# Side-chain changes in a minibinder designed against Cmr5

The target was the bacterial CRISPR type III-B/RAMP module-associated protein Cmr5.

Target sequence: MISQNQKRAAYALEKVKAYLYSLKSEKDKKEFKSFVAGLPAMILQNGFGLTMAFLLSKQKDSEKTKQKVAFDQIKEWVVECSEITKNYFKDTNARSNDKDFLLHINKLDQIQYRTIQQEALNLLEWIKRYAAAFVIDEGD

Starting binder sequence: MDEEEEEELIEEYFEDDGLAEEVIKILLKSGRLSNLKAPEKSAEQTLKEAKEALEKDDSDEIEEIIKDGEEFLAFIRRIQKLLQ

A model of the two together, with the target as the first chain:
């Protein structure tokens, strides 16, 4: 039986690798690495709901921003993948609708809200670790 | 890009700010967010510390932390203005 933490690690590996491979420049890869390294602190300081609203607000029609990528990875994990949180969304349009996702997390009770925040933080530890592993400074 | 595509892009930006305002109003009403002053002050302090660190060590990582923090602070201040 694979633990939930092993599932988070496998998900993060696949998604971080796929995204970084899609980027054309090392600068963009370094920007993602730096961004996800700070994201757990942002959630702890400002809360999950405010942080996720900020991430979605940075989406541009012309290209997917690093903020939207992180938003999508966290949302997909908590809505579709995590055995801990996915049932919070089973009767919602959250899978296909970012606005419904954001609005629904405010309908969760306080225990559920804290649980989804911790699940996002647990995933981000792996996302942060893999981004650091795949994005290597060339030295000076 | 034609005028119709440009107008859709502009409308999307305004709609994104509207969605953020709506979500933040809900967070404030539910008590999960007490106010926007605390996040603003925290972001300002983090930026101050990062800028001081950059003066001592000119690194790309610190520059990216500052850039990301400035974007978050701008977001908070935009929503504060919309809520007035």
């Amino acid at each position: 039986m694979i633990s939930q933490n092993q599932k988070r690690a496998a998900y993060a590996l696949e998604k971080v690798k796929a995204y970084l491979y899609s980027l054309k420049s090392e600068k963009d890869k370094k920007e993602f690495k730096s961004f996800v390294a700070g994201l757990p602190a942002m959630i702890l300081q400002n809360g999950f709901g405010l942080t996720m609203a900020f991430l979605l607000s940075k989406q541009k029609d012309s290209e997917k921003t690093k903020q939207k990528v992180a938003f999508d990875q966290i949302k997909e994990w908590v809505v579709e993948c995590s055995e801990i949180t996915k049932n919070y969304f089973k009767d919602t349009n959250a899978r296909s609708n970012d606005k419904d996702f954001l609005l629904h997390i405010n309908k969760l009770d306080q225990i559920q809200y804290r649980t989804i925040q911790q699940e996002a933080l647990n995933l981000l530890e792996w996302i942060k670790r893999y981004a650091a592993a795949f994005v290597i400074d060339e030295g000076d | 890009m034609d005028e119709e595509e440009e107008e859709e892009l502009i409308e999307e930006y305004f709609e994104d700010d509207g969605l953020a305002e709506e979500v933040i109003k809900i967070l404030l009403k539910s008590g999960r967010l007490s106010n926007l002053k605390a996040p603003e002050k925290s972001a300002e302090q983090t930026l101050k510390e990062a800028k001081e660190a950059l003066e001592k060590d000119d690194s790309d990582e610190i520059e990216e932390i500052i850039k990301d923090g400035e974007e978050f602070l701008a977001f908070i201040r935009r929503i504060q203005k919309l809520l007035q």

All structures and effects on binding reported here were predicted by calculation, and none was measured.

## 1. V23A and E61R

With V23A and E61R, the binder ranked worse than the starting design, which remained the reference. In the binder's first helix, V23 had rested against target A53 and L102, whereas alanine reached only L102. In the third helix, R61 grazed target S34 and A37, little more than glutamate had done. Lost nonpolar packing was a plausible cause, although neither change was tested alone.

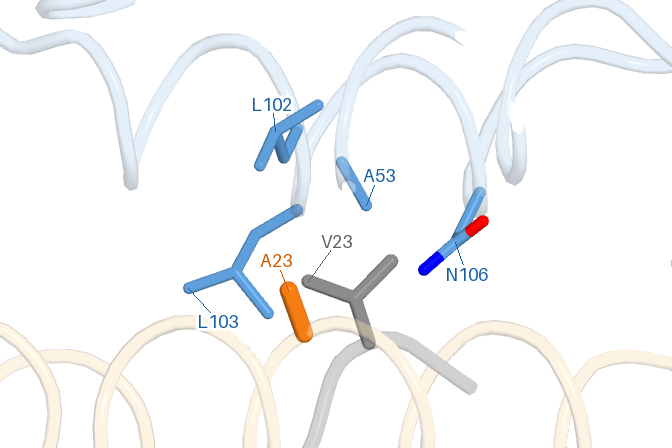
V23A near target A53 and L102, with the old side chain gray, the new one orange and target residues blue. In every panel, a dashed line is a polar contact in that particular model; the text goes by what most predictions agree on, which may be fewer bonds.

## 2. L27I and F75Y

The combination of L27I and F75Y was strongly disfavored by the calculation. Binder L27, in the first helix, had contacted target G49, L50 and N106, while F75, in the third, lay against target A53, F54 and S57. The variant could not be placed reliably on the target, so neither isoleucine's different branching nor tyrosine's added hydroxyl could be singled out.

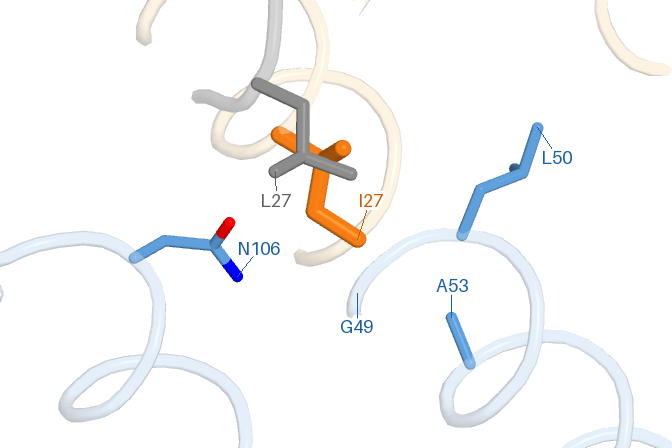
L27I with target G49, L50, A53 and N106.

## 3. E71R

E71R underperformed the reference in silico. This third-helix glutamate had lain against target K58 and hydrogen-bonded to target Q67. Arginine did neither and brought a positive charge close to target K66. The lysine-rich patch appeared better suited to an acidic partner, and a new contact between binder L19 and target L56 did not compensate.

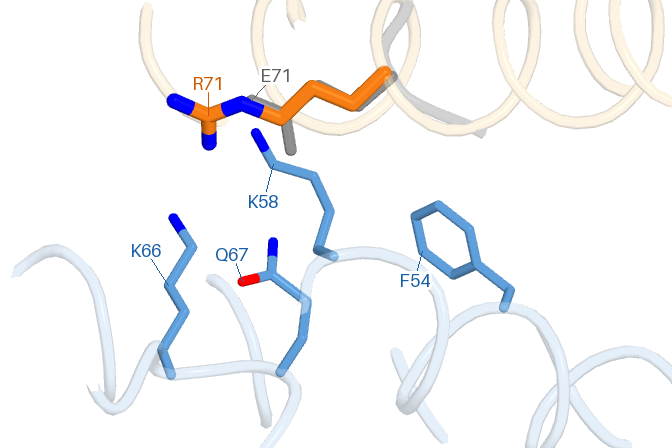
E71R with target K58, K66 and Q67.

## 4. R32N and F72E

Together, R32N and F72E ranked far worse. In the loop after the binder's first helix, R32 had hydrogen-bonded to the backbone of target N106, L108 and D109 and leaned on target Y113. Third-helix F72 had contacted target M42, N46 and F54. No dependable binding arrangement emerged. Either shortening the loop side chain or putting a charge on a largely nonpolar patch could have been responsible.

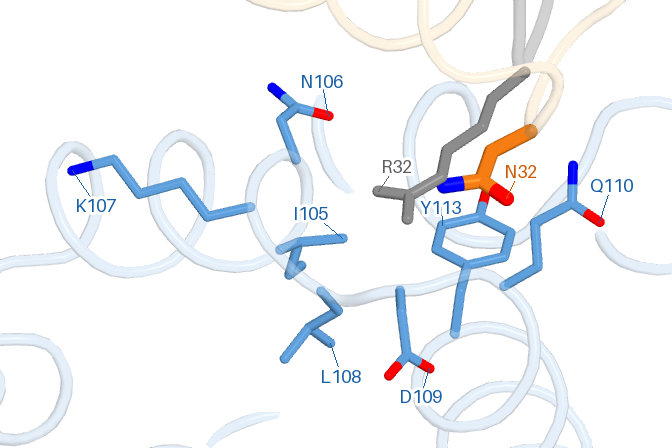
R32N with target N106, L108, D109 and Y113.

## 5. E22M

E22M left the ranking essentially unchanged and was not adopted. Glutamate in the binder's first helix had touched target L103, but methionine found no consistent partner, and binder L27 lost contact with target L50. Extra hydrophobicity offered no evident advantage here.

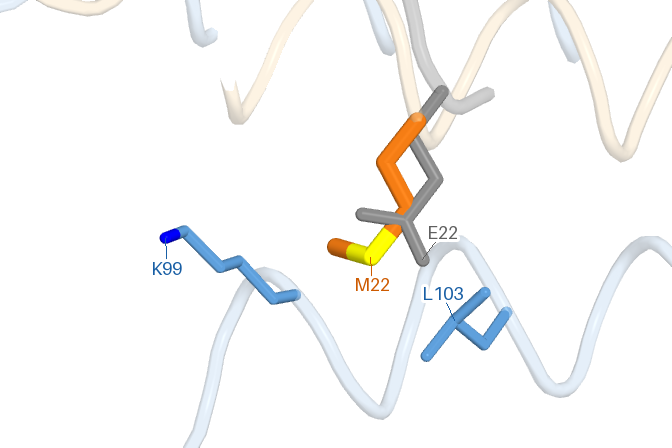
E22M with target K99 and L103.

## 6. L19F and F72T

Pairing L19F with F72T was expected to hurt binding severely. First-helix L19 had packed against target K99 and L102, and binder F72 against target M42, N46 and F54. Threonine is much too small to replace an aromatic ring, but the variant's position on the target was uncertain and the two effects could not be separated.

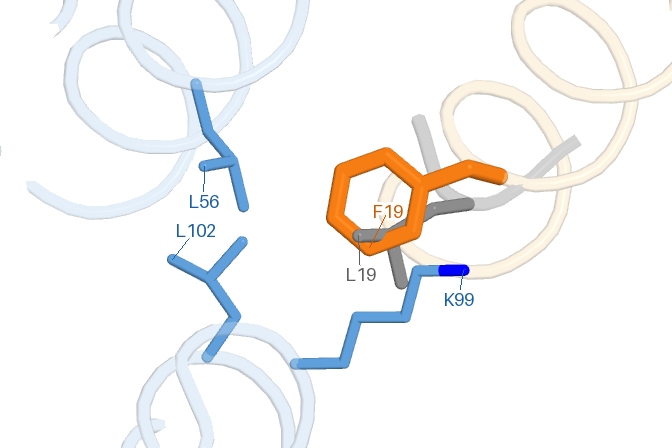
L19F with target L56, K99 and L102.

## 7. R32K

With R32K, the modelled interface improved, and this design became the reference. The loop lysine kept the hydrogen bonds to the backbone of target N106 and L108 and the contact with target Y113. It gave up the bond to target D109 but added packing against target I105 and N106. Binder L33, L36 and F72 now reached target L50, while binder L27 left it. The slimmer positive side chain may have let the loop settle more closely.

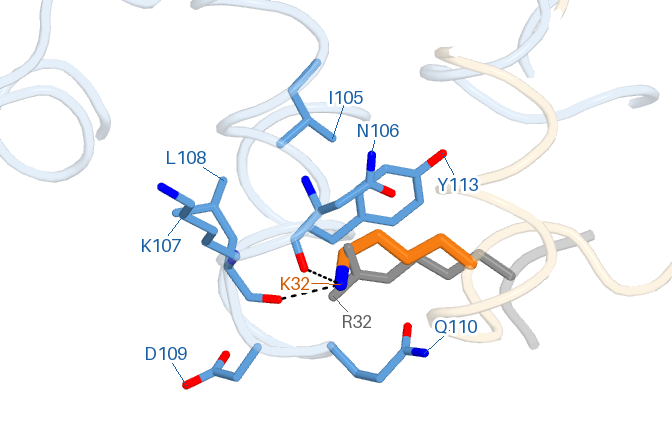
R32K with target I105, N106, L108, D109 and Y113.

## 8. K32I and E61R

K32I combined with E61R ranked far below the new reference. Isoleucine, whose side chain cannot donate hydrogen bonds, lost the lysine's links to the target backbone and lay against target G49 and N106. The binder shifted, and its I24, I26 and L27 lost contacts. Binder residue 61 only brushed target S34 before and after, making the loop change the likelier, though unproven, cause.

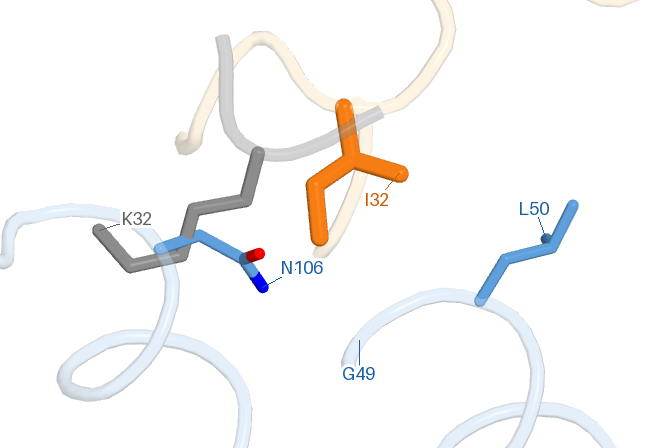
K32I with target G49, L50 and N106, the old binder overlaid on the new pose.

## 9. A20W

A20W performed about as well as the reference in silico and was not retained. First-helix alanine had scarcely reached target S57, whereas tryptophan covered target A53, L56 and S57. The backbones of binder V23 and S30 gained hydrogen bonds to target N106 and Q110, respectively, but binder I76 lost target L50. The large ring evidently fitted, without a net predicted gain.

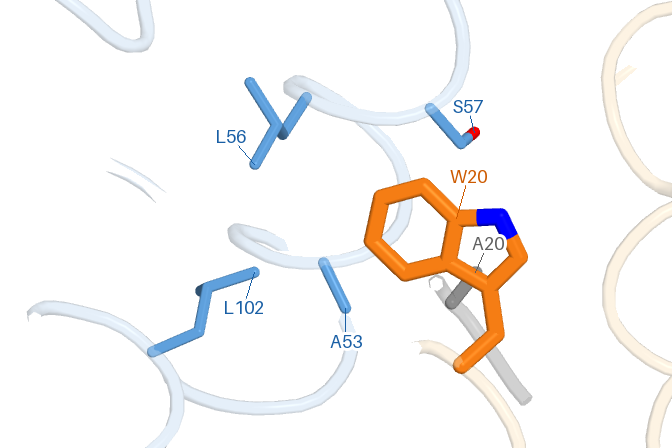
A20W with target A53, L56, S57 and L102.

## 10. L33I and D68L

The calculation disfavored L33I with D68L. Binder loop residue L33 had packed against target L50, which isoleucine only skimmed. In the third helix, L68 kept aspartate's contact with target F35 and added target M42 and F54, but sacrificed the salt bridge to target K66. The added nonpolar contact apparently failed to offset one or both losses.

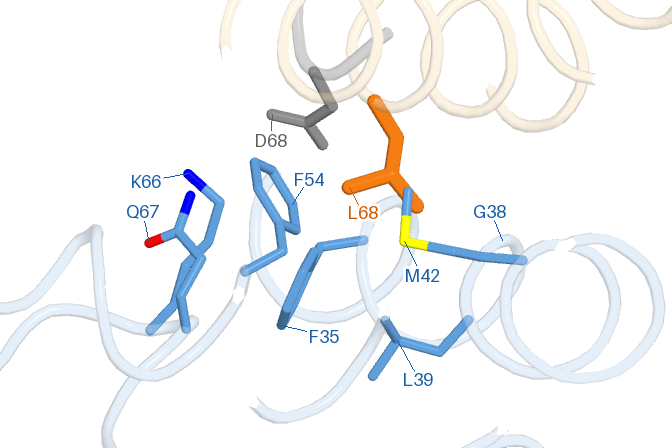
D68L with target F35, M42, F54 and K66.

## 11. L33K

L33K caused the modelled interface to deteriorate sharply. Unlike leucine, the loop lysine held no lasting contact with target L50 or any other target residue. The binder moved, separating its I24, I26 and L27 from target L50, N106 and G49, respectively, and bringing its D16 near the like-charged target D61. L33 thus seemed to help seat the binder through nonpolar packing.

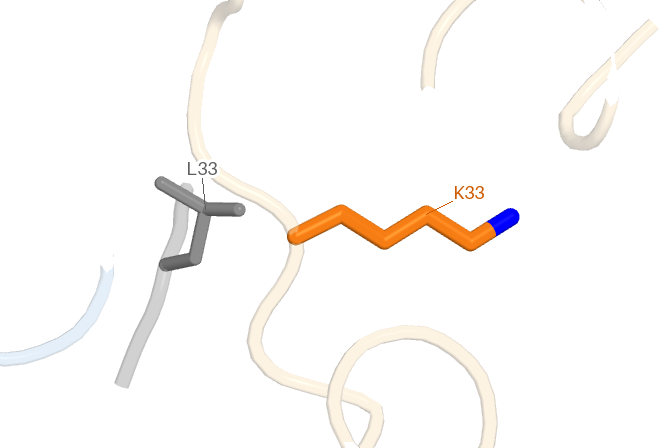
L33K with the old binder overlaid on the new pose and no target residue near enough to be drawn.

## 12. E12F

E12F ranked worse than the reference. The first-helix glutamate had no stable target partner, while phenylalanine lay against target K58 and K60. These new contacts did not explain the decline, although removing a negative charge near lysines may have contributed.

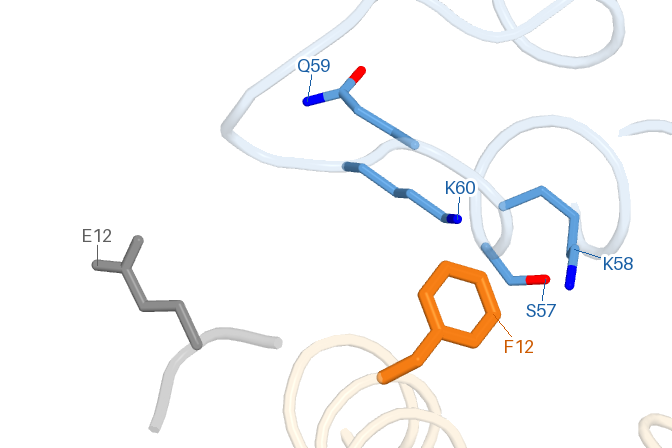
E12F with target K58 and K60, the old binder overlaid on the new pose.

## 13. L27G

L27G underperformed by a wide margin in silico. Leucine in the binder's first helix had packed against target G49 and N106, and glycine kept only a marginal contact with N106. Because target G49 has no side chain, the binder probably had to supply the bulk at this spot.

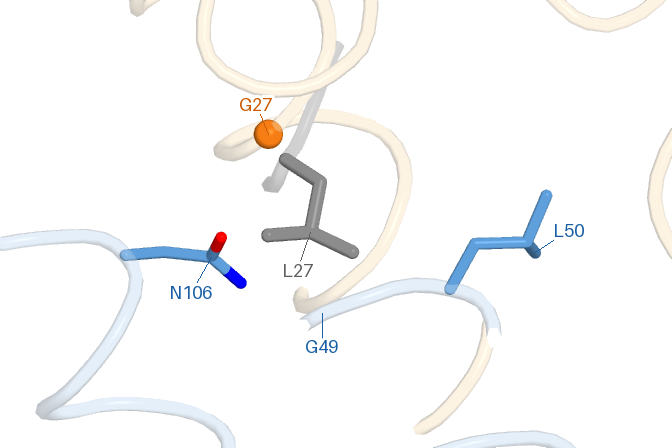
L27G with target G49, L50 and N106.

## 14. P39A

P39A was heavily disfavored by the calculation. Proline in the binder's second helix had sat against target L50, whereas alanine made only glancing contact with target N46 and L50. Binder I24, L33 and L36 also lost L50, suggesting that the rigid ring helped organize the nonpolar cluster around that target residue.

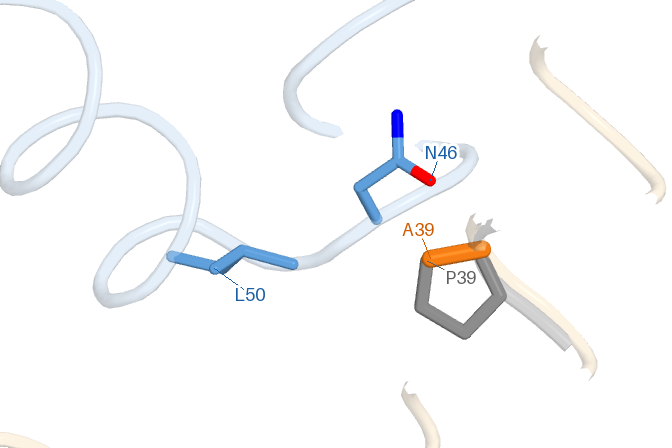
P39A with target N46 and L50.

## 15. I26G

I26G ranked far better and became the reference. First-helix isoleucine had contacted target L103 and N106, and glycine scarcely reached N106. However, binder V23 now packed against L103, and the backbones of binder V23 and S30 hydrogen-bonded to target N106 and Q110, respectively. Removing the branched side chain may have let the helix approach more closely. The same hydrogen bonds had appeared with A20W without benefit, so they were probably not the whole explanation.

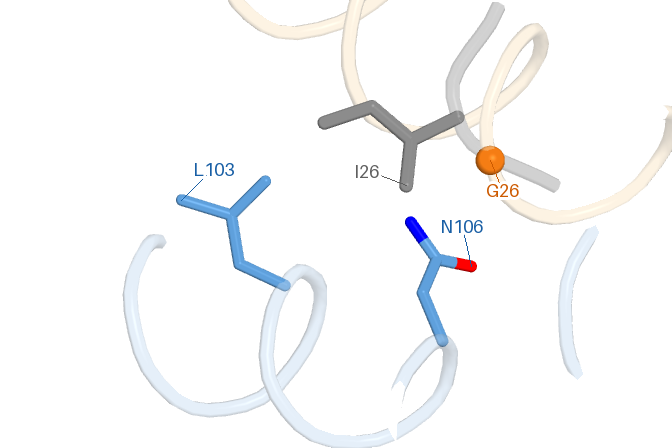
I26G with target L103 and N106.

## 16. L36F and E61N

After L36F and E61N, the modelled interface deteriorated markedly. Second-helix L36 had contacted target L50, but the bulkier phenylalanine found no steady partner, and binder K32 lost its bond to the backbone of target N106. Binder N61 hydrogen-bonded to target S34 and removed a like-charge pairing with target D137. Since that looked helpful, L36F was the more plausible cause, though it was not isolated.

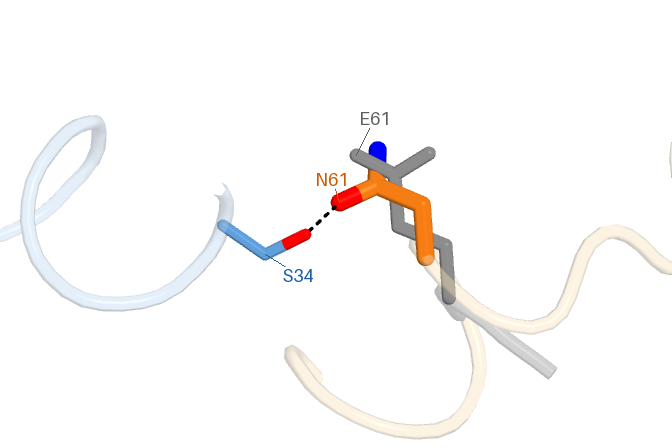
E61N with target S34.

## 17. F14H and K32G

F14H together with K32G was expected to hurt binding greatly. First-helix F14 had rested on target S57, and binder K32 had bonded to the backbone of target N106 and L108 while packing against target L108 and Y113. Neither replacement kept a stable contact, and the binder shifted. This was consistent with an anchoring role for the lysine, although F14H may have contributed.

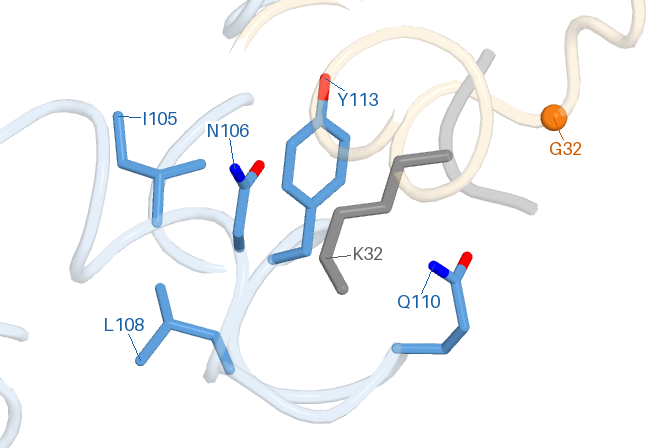
K32G with target N106, L108 and Y113.

## 18. L19F and A20W

L19F with A20W outperformed the reference in silico, and both changes were kept. In the first helix, L19 had contacted only target K99, whereas phenylalanine also reached target L102 and L103. Binder A20 had lacked a consistent partner, while tryptophan covered target A53, L56, S57 and L102. Binder K32 regained target I105 and binder E71 bonded to target Q67, although binder I24 lost target L50.

The adjacent rings appeared to cover a largely nonpolar surface more fully. A20W alone had been neutral on an earlier reference and L19F was never tested alone, so the gain could not be assigned to either.

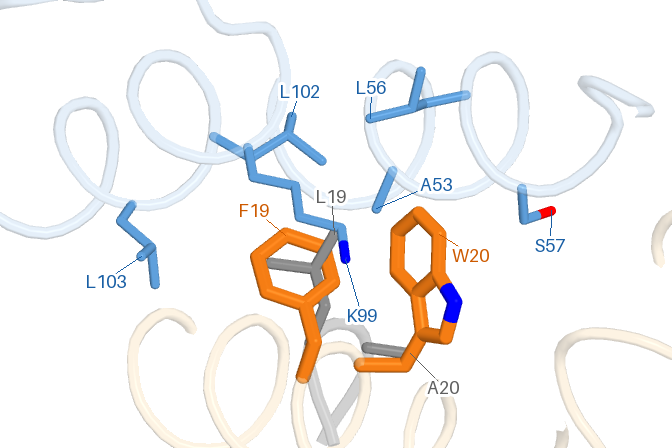
L19F and A20W with target A53, L56, S57, K99, L102 and L103.

## What the predictions favored on Cmr5

The best design carried L19F, A20W, I26G and R32K. It ranked far better than the start, with a confidently predicted interface.

Final binder sequence: MDEEEEEELIEEYFEDDGFWEEVIKGLLKSGKLSNLKAPEKSAEQTLKEAKEALEKDDSDEIEEIIKDGEEFLAFIRRIQKLLQ

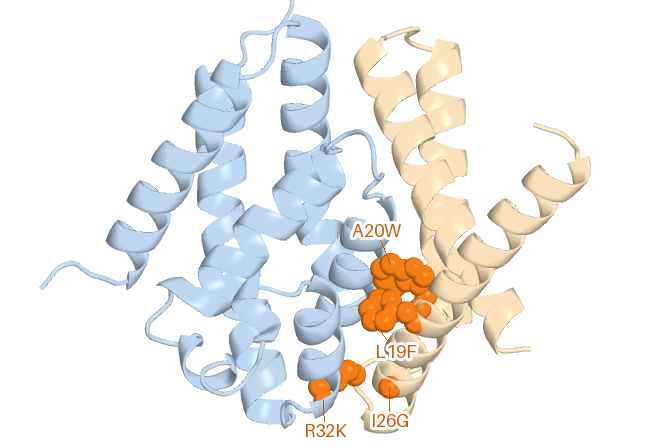
The final complex, with the target pale blue, the binder pale orange and side chains that differ from the start as orange spheres.

The predictions favored nonpolar coverage of the target's helices. Binder F19, W20 and V23 covered the surface around target A53, L56, L102 and L103, and binder L27 lay over target G49. Binder L33, L36, P39 and I76 contacted target L50 in some or all of the references. Binder F72 and F75 flanked target F54, though they were only changed in pairs with other positions.

Bulk was not preferred everywhere: glycine ranked far above isoleucine at binder position 26, but far below leucine at 27. Binder position 32 did best with lysine, a long, positive hydrogen-bond donor reaching the backbone of target N106 and L108. Acidic binder residues E64, D68 and E71 complemented the region around target K58, K66 and Q67.

The calculations argued against trimming binder L27 or P39, placing lysine at 33, reversing the charge at 71 or introducing phenylalanine at 12. Less directly, they discouraged shortening binder K32 or removing the ring of binder F72.